# Designing a minibinder for a cyanobacterial NIL domain-containing protein

The target is a NIL domain-containing protein from Cyanobacteriota.

Target sequence: MQASTTDDNRLTQKRIRIRIPKQYHQDPVISRLISDYNLTVNITAAILGGNANGDGWFDLELRGTIANIRRSLDYLNELDLEIWNDAETDGW

Starting binder: SKQRRILFNIAGLLLVDEGSPESTIEDEEDAEWFFYQFLGKADTDDEFLRNLSRFKRNVEELIKEYPDDEVLVRNRRRAIRLIDKLYEEVERRR

All structures and binding effects described here are computed predictions, not experimental findings.

## D30E

Problem: How does D30E, in the binder's helix 2, compare with the starting design?

Solution: Predicted affinity is about the same. Both side chains touch target L48, but the longer glutamate loses the salt bridge to target K22, which therefore seems dispensable. The starting design remains the running best.

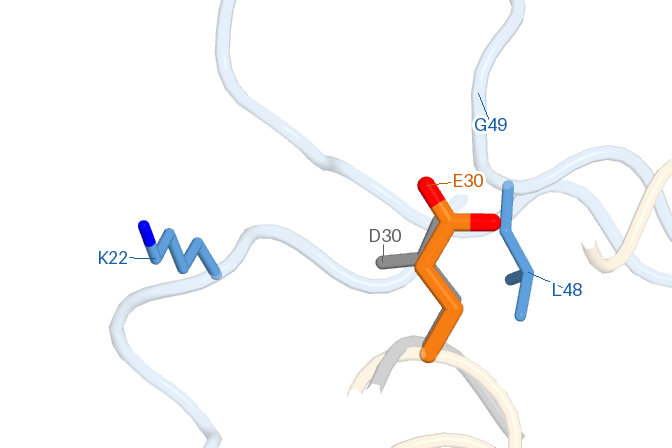
D30E near target K22, L48 and G49, with the old side chain gray, the new one orange and target residues blue. Throughout, dashed lines are the polar contacts of just the one model drawn; the text goes by what most predictions agree on, which may be fewer bonds.

## E22N

Problem: What does the binder loop mutation E22N do?

Solution: It makes little difference to predicted binding and is dropped. Asparagine gives up a salt bridge to target R17 and most of the contact with I47, but also removes a negative charge near target D59. These effects may cancel.

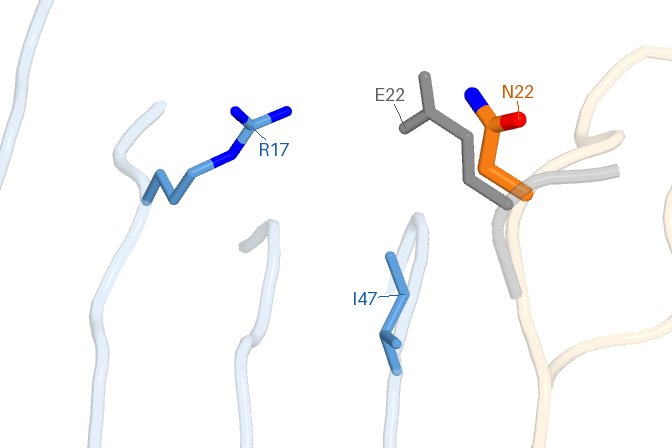
E22N with target R17 and I47.

## T24Y+L62N

Problem: How does the binder fare with T24Y in a loop and L62N in helix 3?

Solution: This mutant is a far better predicted binder and becomes the running best. Y24 keeps threonine's backbone hydrogen bonds to target A46 and L48. Where leucine lay against target T40, V41 and N42, N62 hydrogen-bonds to the V41 backbone and still touches N42.

Binder S20 and E26 also gain hydrogen bonds to the backbone of target T44 and L48, respectively, while binder E22 loosens from target I47. Better pairing with the target's strand backbone may explain the gain, but neither mutation can be credited alone.

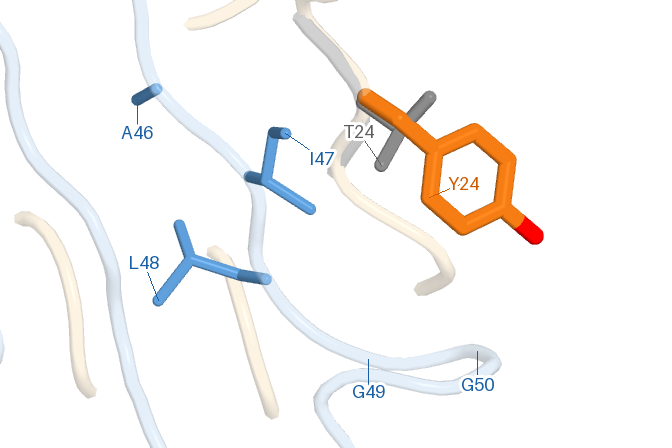
T24Y beside target A46, I47, L48, G49 and G50.

## D17Q

Problem: What follows from D17Q in the binder's loop?

Solution: The mutation is expected to enhance affinity and joins the running best. Aspartate has no steady target contact, whereas glutamine reaches target T44, and binder P21 now meets target A45. A longer, neutral side chain probably settles more easily against this strand.

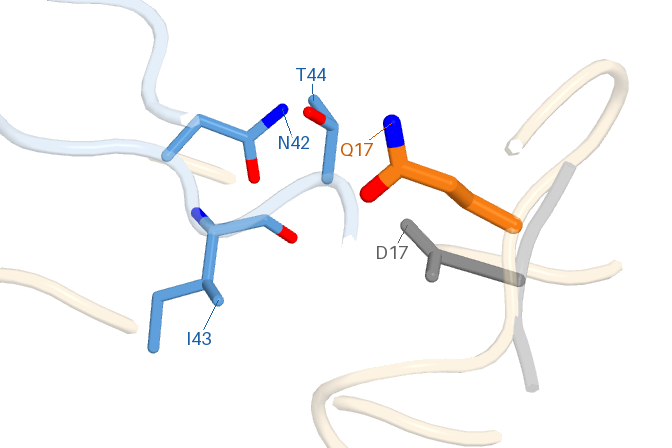
D17Q with target N42, I43 and T44.

## E65N

Problem: Does E65N, in the binder's helix 3, change anything?

Solution: Predicted binding is essentially level, so E65 stays. Glutamate touches target T40 and R63, while asparagine keeps only R63, and binder L14 gains contact with target I43. The T40 contact appears to matter little.

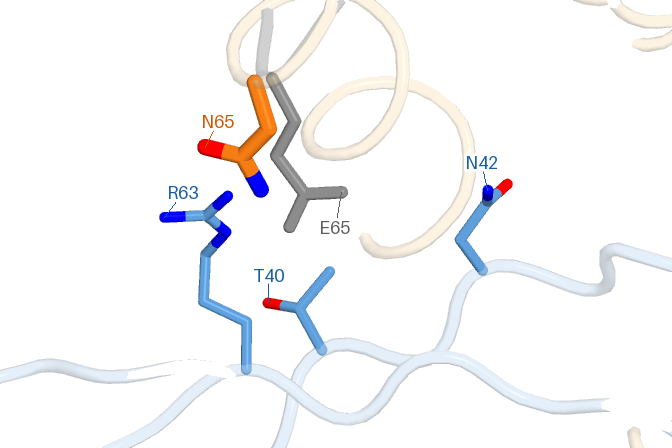
E65N with target T40, N42 and R63.

## F38L

Problem: What is the effect of F38L in the binder's helix 2?

Solution: The mutant is a better predicted binder and becomes the running best. Phenylalanine contacts target I30, I43, F58 and L60, and leucine keeps only I30 and I43. Binder Q37 now reaches target F58, although binder L15 and R76 lose their contacts with target I43. The smaller side chain may let the helix sit more comfortably on this hydrophobic patch.

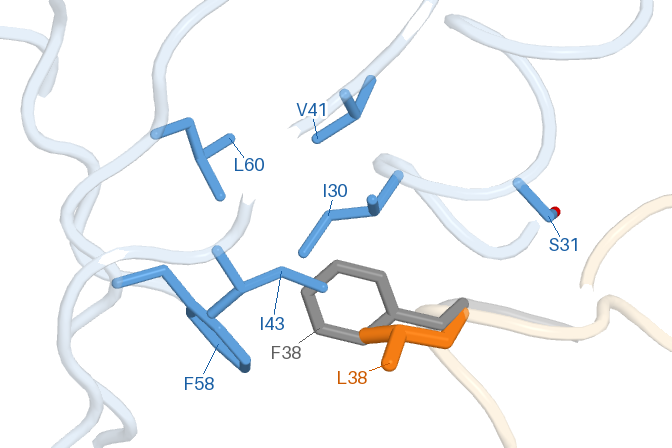
F38L among target I30, S31, V41, I43, F58 and L60.

## L15F

Problem: How does L15F, in the binder's helix 1, compare with the running best?

Solution: It is a poorer predicted binder, so L15 stays. The ring adds target I43 to leucine's contacts with A45 and A46. However, binder Q17 loses its hydrogen bond to the target I43 backbone, and binder F34 and Q37 part from target A46 and F58, respectively. The extra bulk seems to displace its neighbors.

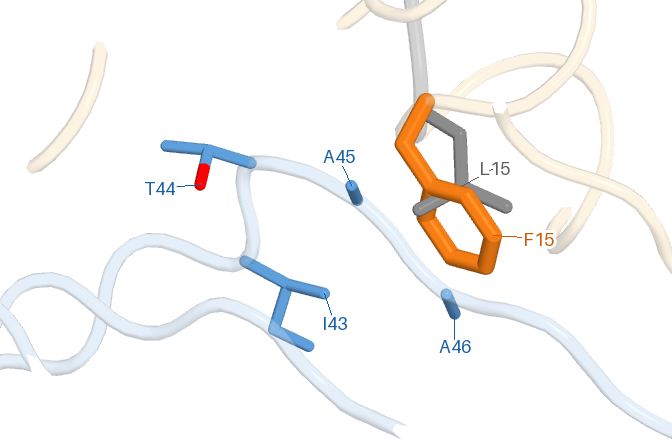
L15F against target I43, T44, A45 and A46.

## Y36F+R76K

Problem: What happens with Y36F in the binder's helix 2 and R76K in helix 4?

Solution: Expected affinity hardly moves, and the pair is dropped. F36 keeps tyrosine's contact with target P28 and adds D27, while K76 preserves arginine's hydrogen bond to target N42. Each replacement apparently supplies the chemistry its position needs.

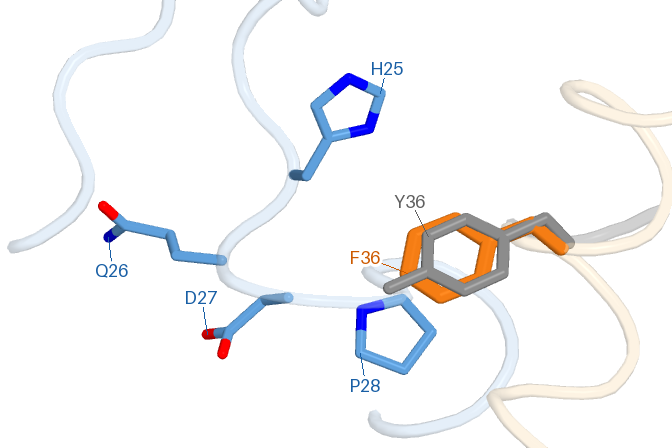
Y36F with target H25, Q26, D27 and P28.

## S23Y

Problem: How does the binder's loop respond to S23Y?

Solution: The mutation is expected to reduce affinity and is not kept. Serine hydrogen-bonds to the backbone of target A46, which tyrosine only grazes. Binder Q17 also loses hydrogen bonds to target N42 and I43, and binder P21 leaves target A45. A small polar residue probably holds this loop closer to the strand.

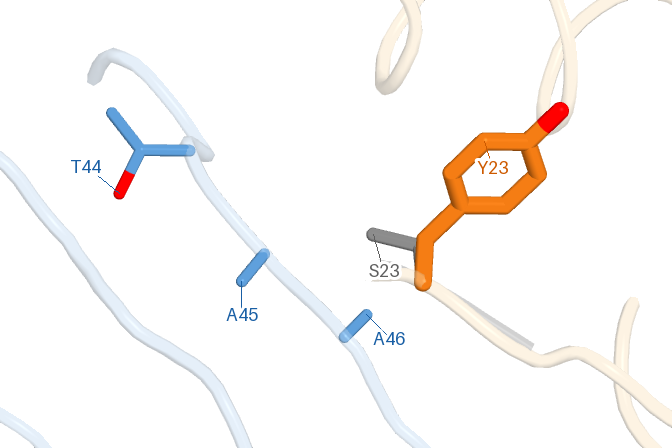
S23Y beside target T44, A45 and A46.

## E65N with L38 present

Problem: How does E65N fare now that the binder carries F38L?

Solution: Predicted affinity is again about the same, and E65 stays. In this background, glutamate forms a salt bridge with target R63. Asparagine touches R63 without the charge pairing, suggesting that the bridge contributes little.

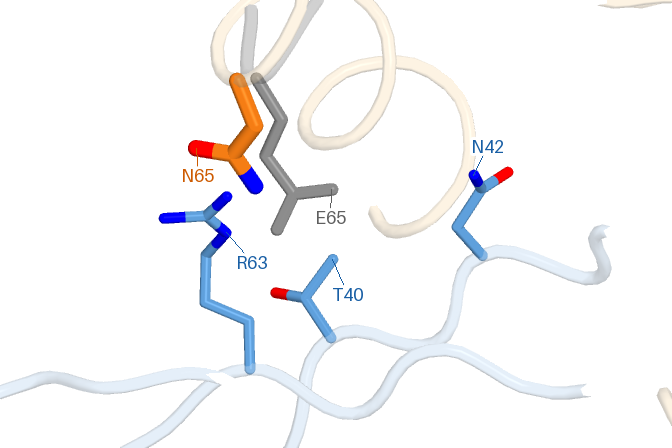
E65N near target T40, N42 and R63.

## F34L

Problem: What does F34L do in the binder's helix 2?

Solution: The mutant is a comparable predicted binder, and F34 is retained. Leucine gives up the ring's contacts with target I43 and A46 but keeps L48 and F58. Binder L15 trades target A45 for I43, perhaps compensating.

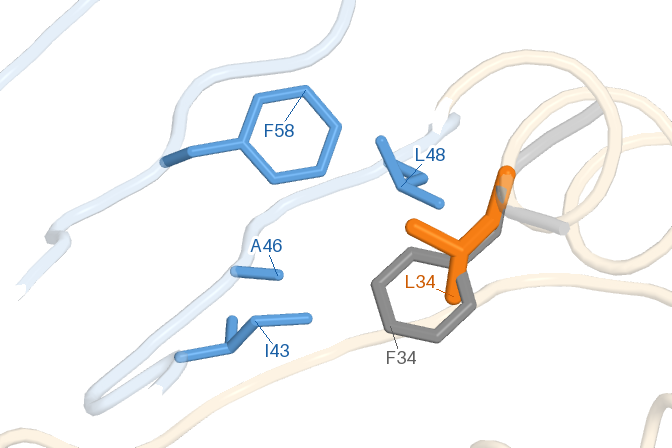
F34L with target I43, A46, L48 and F58.

## Y36S+L38Y

Problem: What results from combining Y36S and L38Y in the binder's helix 2?

Solution: This is a far poorer predicted binder and is discarded. S36 loses most of the ring's contact with target P28. Y38 keeps target I30 and I43 and adds I34 and a hydrogen bond to the V41 backbone, but binder Q37 loses target F58. Crowding at 38 would fit the earlier preference for leucine over phenylalanine, though the missing ring at 36 could also be responsible.

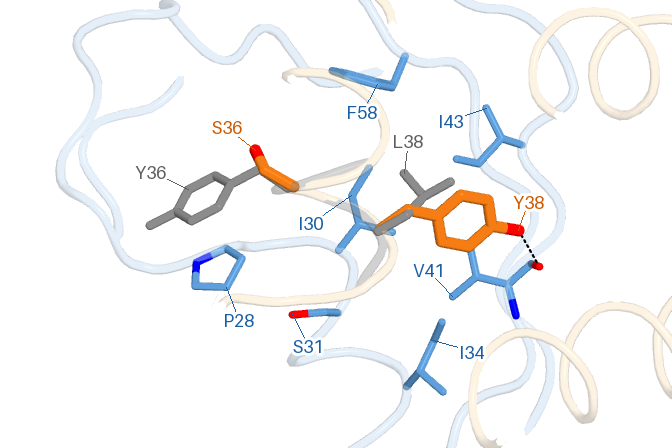
Y36S+L38Y with target P28, I30, S31, I34, V41, I43 and F58.

## I25V+R54S

Problem: How does the binder fare with I25V in the loop and R54S in helix 3?

Solution: The pair is expected to reduce affinity and is dropped. V25 still touches target L48. Arginine's long side chain lies against target I34 and S35, whereas serine only brushes I34, and binder E61 loses target T40. R54S is the likelier cause, although it is not tested alone.

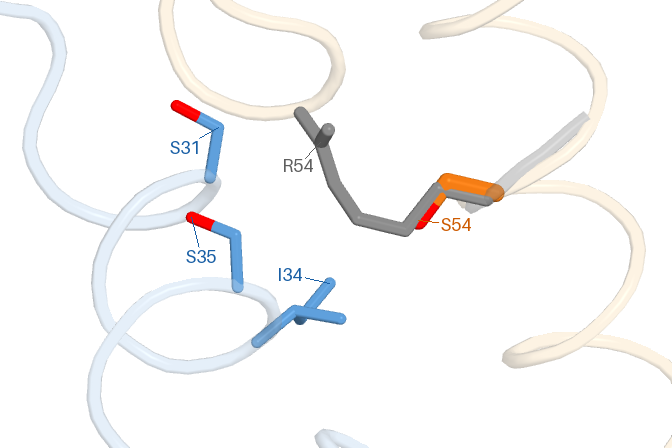
R54S near target S31, I34 and S35.

## E65D

Problem: What comes of shortening binder E65 to aspartate?

Solution: Predicted binding is effectively unchanged, so E65 remains. Aspartate keeps both the contact and the salt bridge with target R63. Together with E65N, this suggests a position tolerant of changes in length and charge.

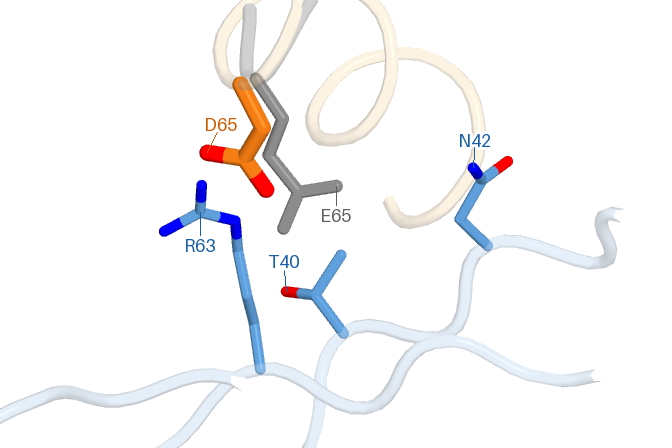
E65D with target T40, N42 and R63.

## Q37S

Problem: What is the effect of Q37S in the binder's helix 2?

Solution: It is expected to reduce affinity sharply, and Q37 stays. Backbone hydrogen bonds to target I30 and S31 survive, but serine loses glutamine's contacts with target I20 and F58 and its hydrogen bond to the V29 backbone. Binder D30 and W33 also lose target K22. Glutamine seems to anchor the helix by combining reach with a polar tip.

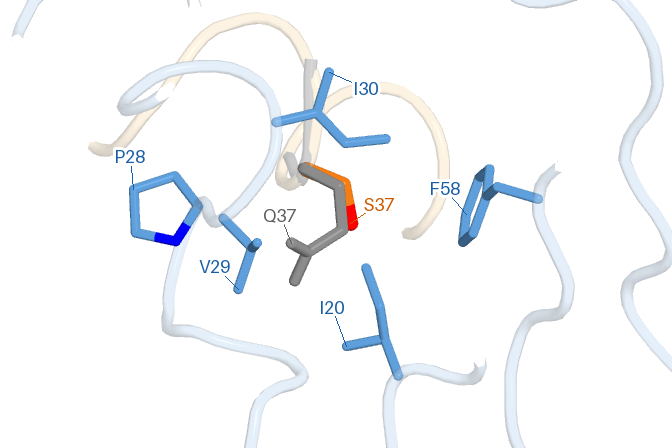
Q37S among target I20, P28, V29, I30 and F58.

## E22Q+N58D

Problem: What happens with E22Q in the binder's loop and N58D in helix 3?

Solution: The mutant is a far poorer predicted binder and is not kept. The contacts explain little: residue 22 still only skims the target, and D58 keeps asparagine's contacts with target I34 and V41, including the hydrogen bond to the V41 backbone. Only binder E61's contact with target T40 disappears. Since E22N was neutral earlier, a charge placed against hydrophobic residues at 58 is a plausible but unproven cause.

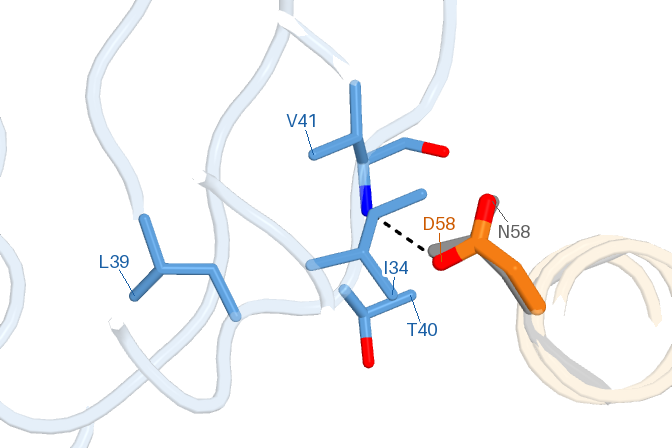
N58D with target I34, L39, T40 and V41.

## L15F+Y36F

Problem: How does the binder fare when L15F is paired with Y36F?

Solution: The pair makes a poorer predicted binder and is dropped. F36 adds target H25 and D27 to its P28 contact, and F15 adds target I43. Yet binder Q17, F34 and Q37 lose the same contacts as with L15F alone, which points to L15F as the cause.

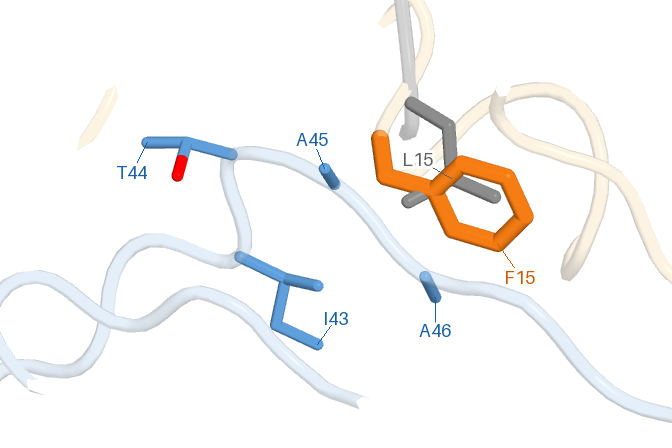
L15F beside target I43, T44, A45 and A46.

## Q17S+R76D

Problem: What follows from Q17S in the binder's loop and R76D in helix 4?

Solution: Together they are expected to reduce affinity, so neither is kept. Q17 hydrogen-bonds to target N42 and the I43 backbone and touches T44, while R76 also hydrogen-bonds to N42. Neither replacement holds a steady target contact. Both are probably too short, though their separate effects are unknown.

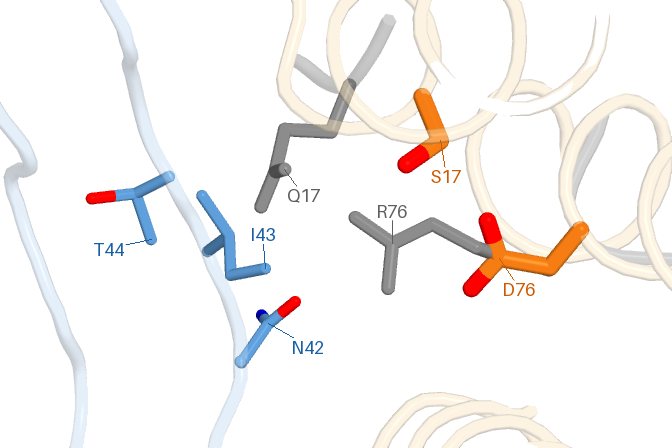
Q17S+R76D with target N42, I43 and T44.

## L15F+L39R

Problem: How does L15F combine with L39R in the binder's helix 2?

Solution: This mutant is a far poorer predicted binder and is discarded. Originally L15 touches target A45 and A46, and L39 grazes target S31. The mutant cannot be placed reliably on the target, so its contacts offer no explanation. L15F alone costs less, suggesting that L39R adds to the damage.

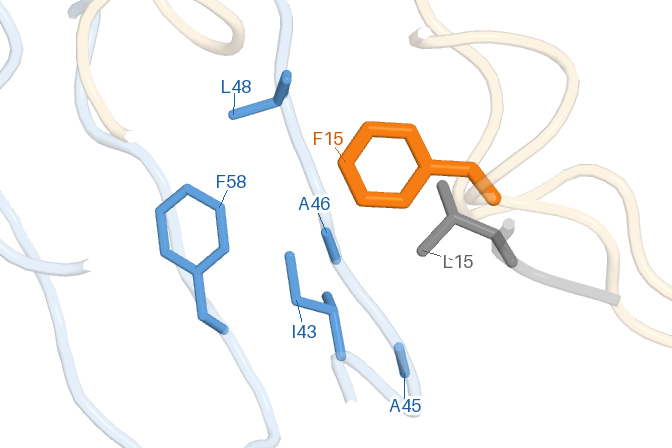
L15F with target I43, A45, A46, L48 and F58.

## What this target wants from a binder

The overall best design carries D17Q+T24Y+F38L+L62N. It is a far better predicted binder than the start, with a confidently modelled interface.

Final binder: SKQRRILFNIAGLLLVQEGSPESYIEDEEDAEWFFYQLLGKADTDDEFLRNLSRFKRNVEENIKEYPDDEVLVRNRRRAIRLIDKLYEEVERRR

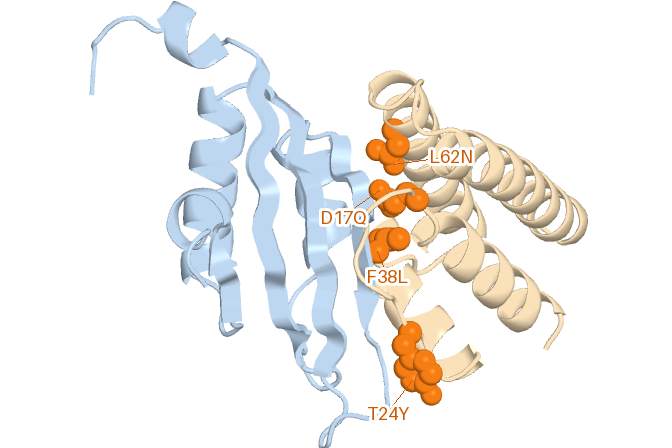
The final complex, with the target pale blue, the binder pale orange and side chains that differ from the start shown as orange spheres.

The predictions favor a binder loop that hydrogen-bonds along the target's backbone from I43 to G50, with glutamine at 17, a small serine at 23 and backbone pairing from residues 24 and 26. In helix 3, they favor neutral asparagines at 58 and 62 against target V41 and a long side chain at 54 over target I34. Evidence for these helix 3 choices, and for Y24, comes only from double mutants.

Binder W33, F34, Q37 and L38 cover the hydrophobic patch around target I20, I30, I43, L48 and F58. The models favor glutamine at 37 and leucine at 15 and 38, and accept leucine or phenylalanine at 34. An aromatic ring at 36 and arginine or lysine at 76 preserve contacts with target P28 and N42, respectively. The salt bridges seen at binder positions 22, 30 and 65 appear optional.

The predictions argue against rings at binder positions 15, 23 and 38, against shortening Q37 and, less certainly, against D58 and R39. Added contacts seem to offer little when they dislodge those of neighboring residues.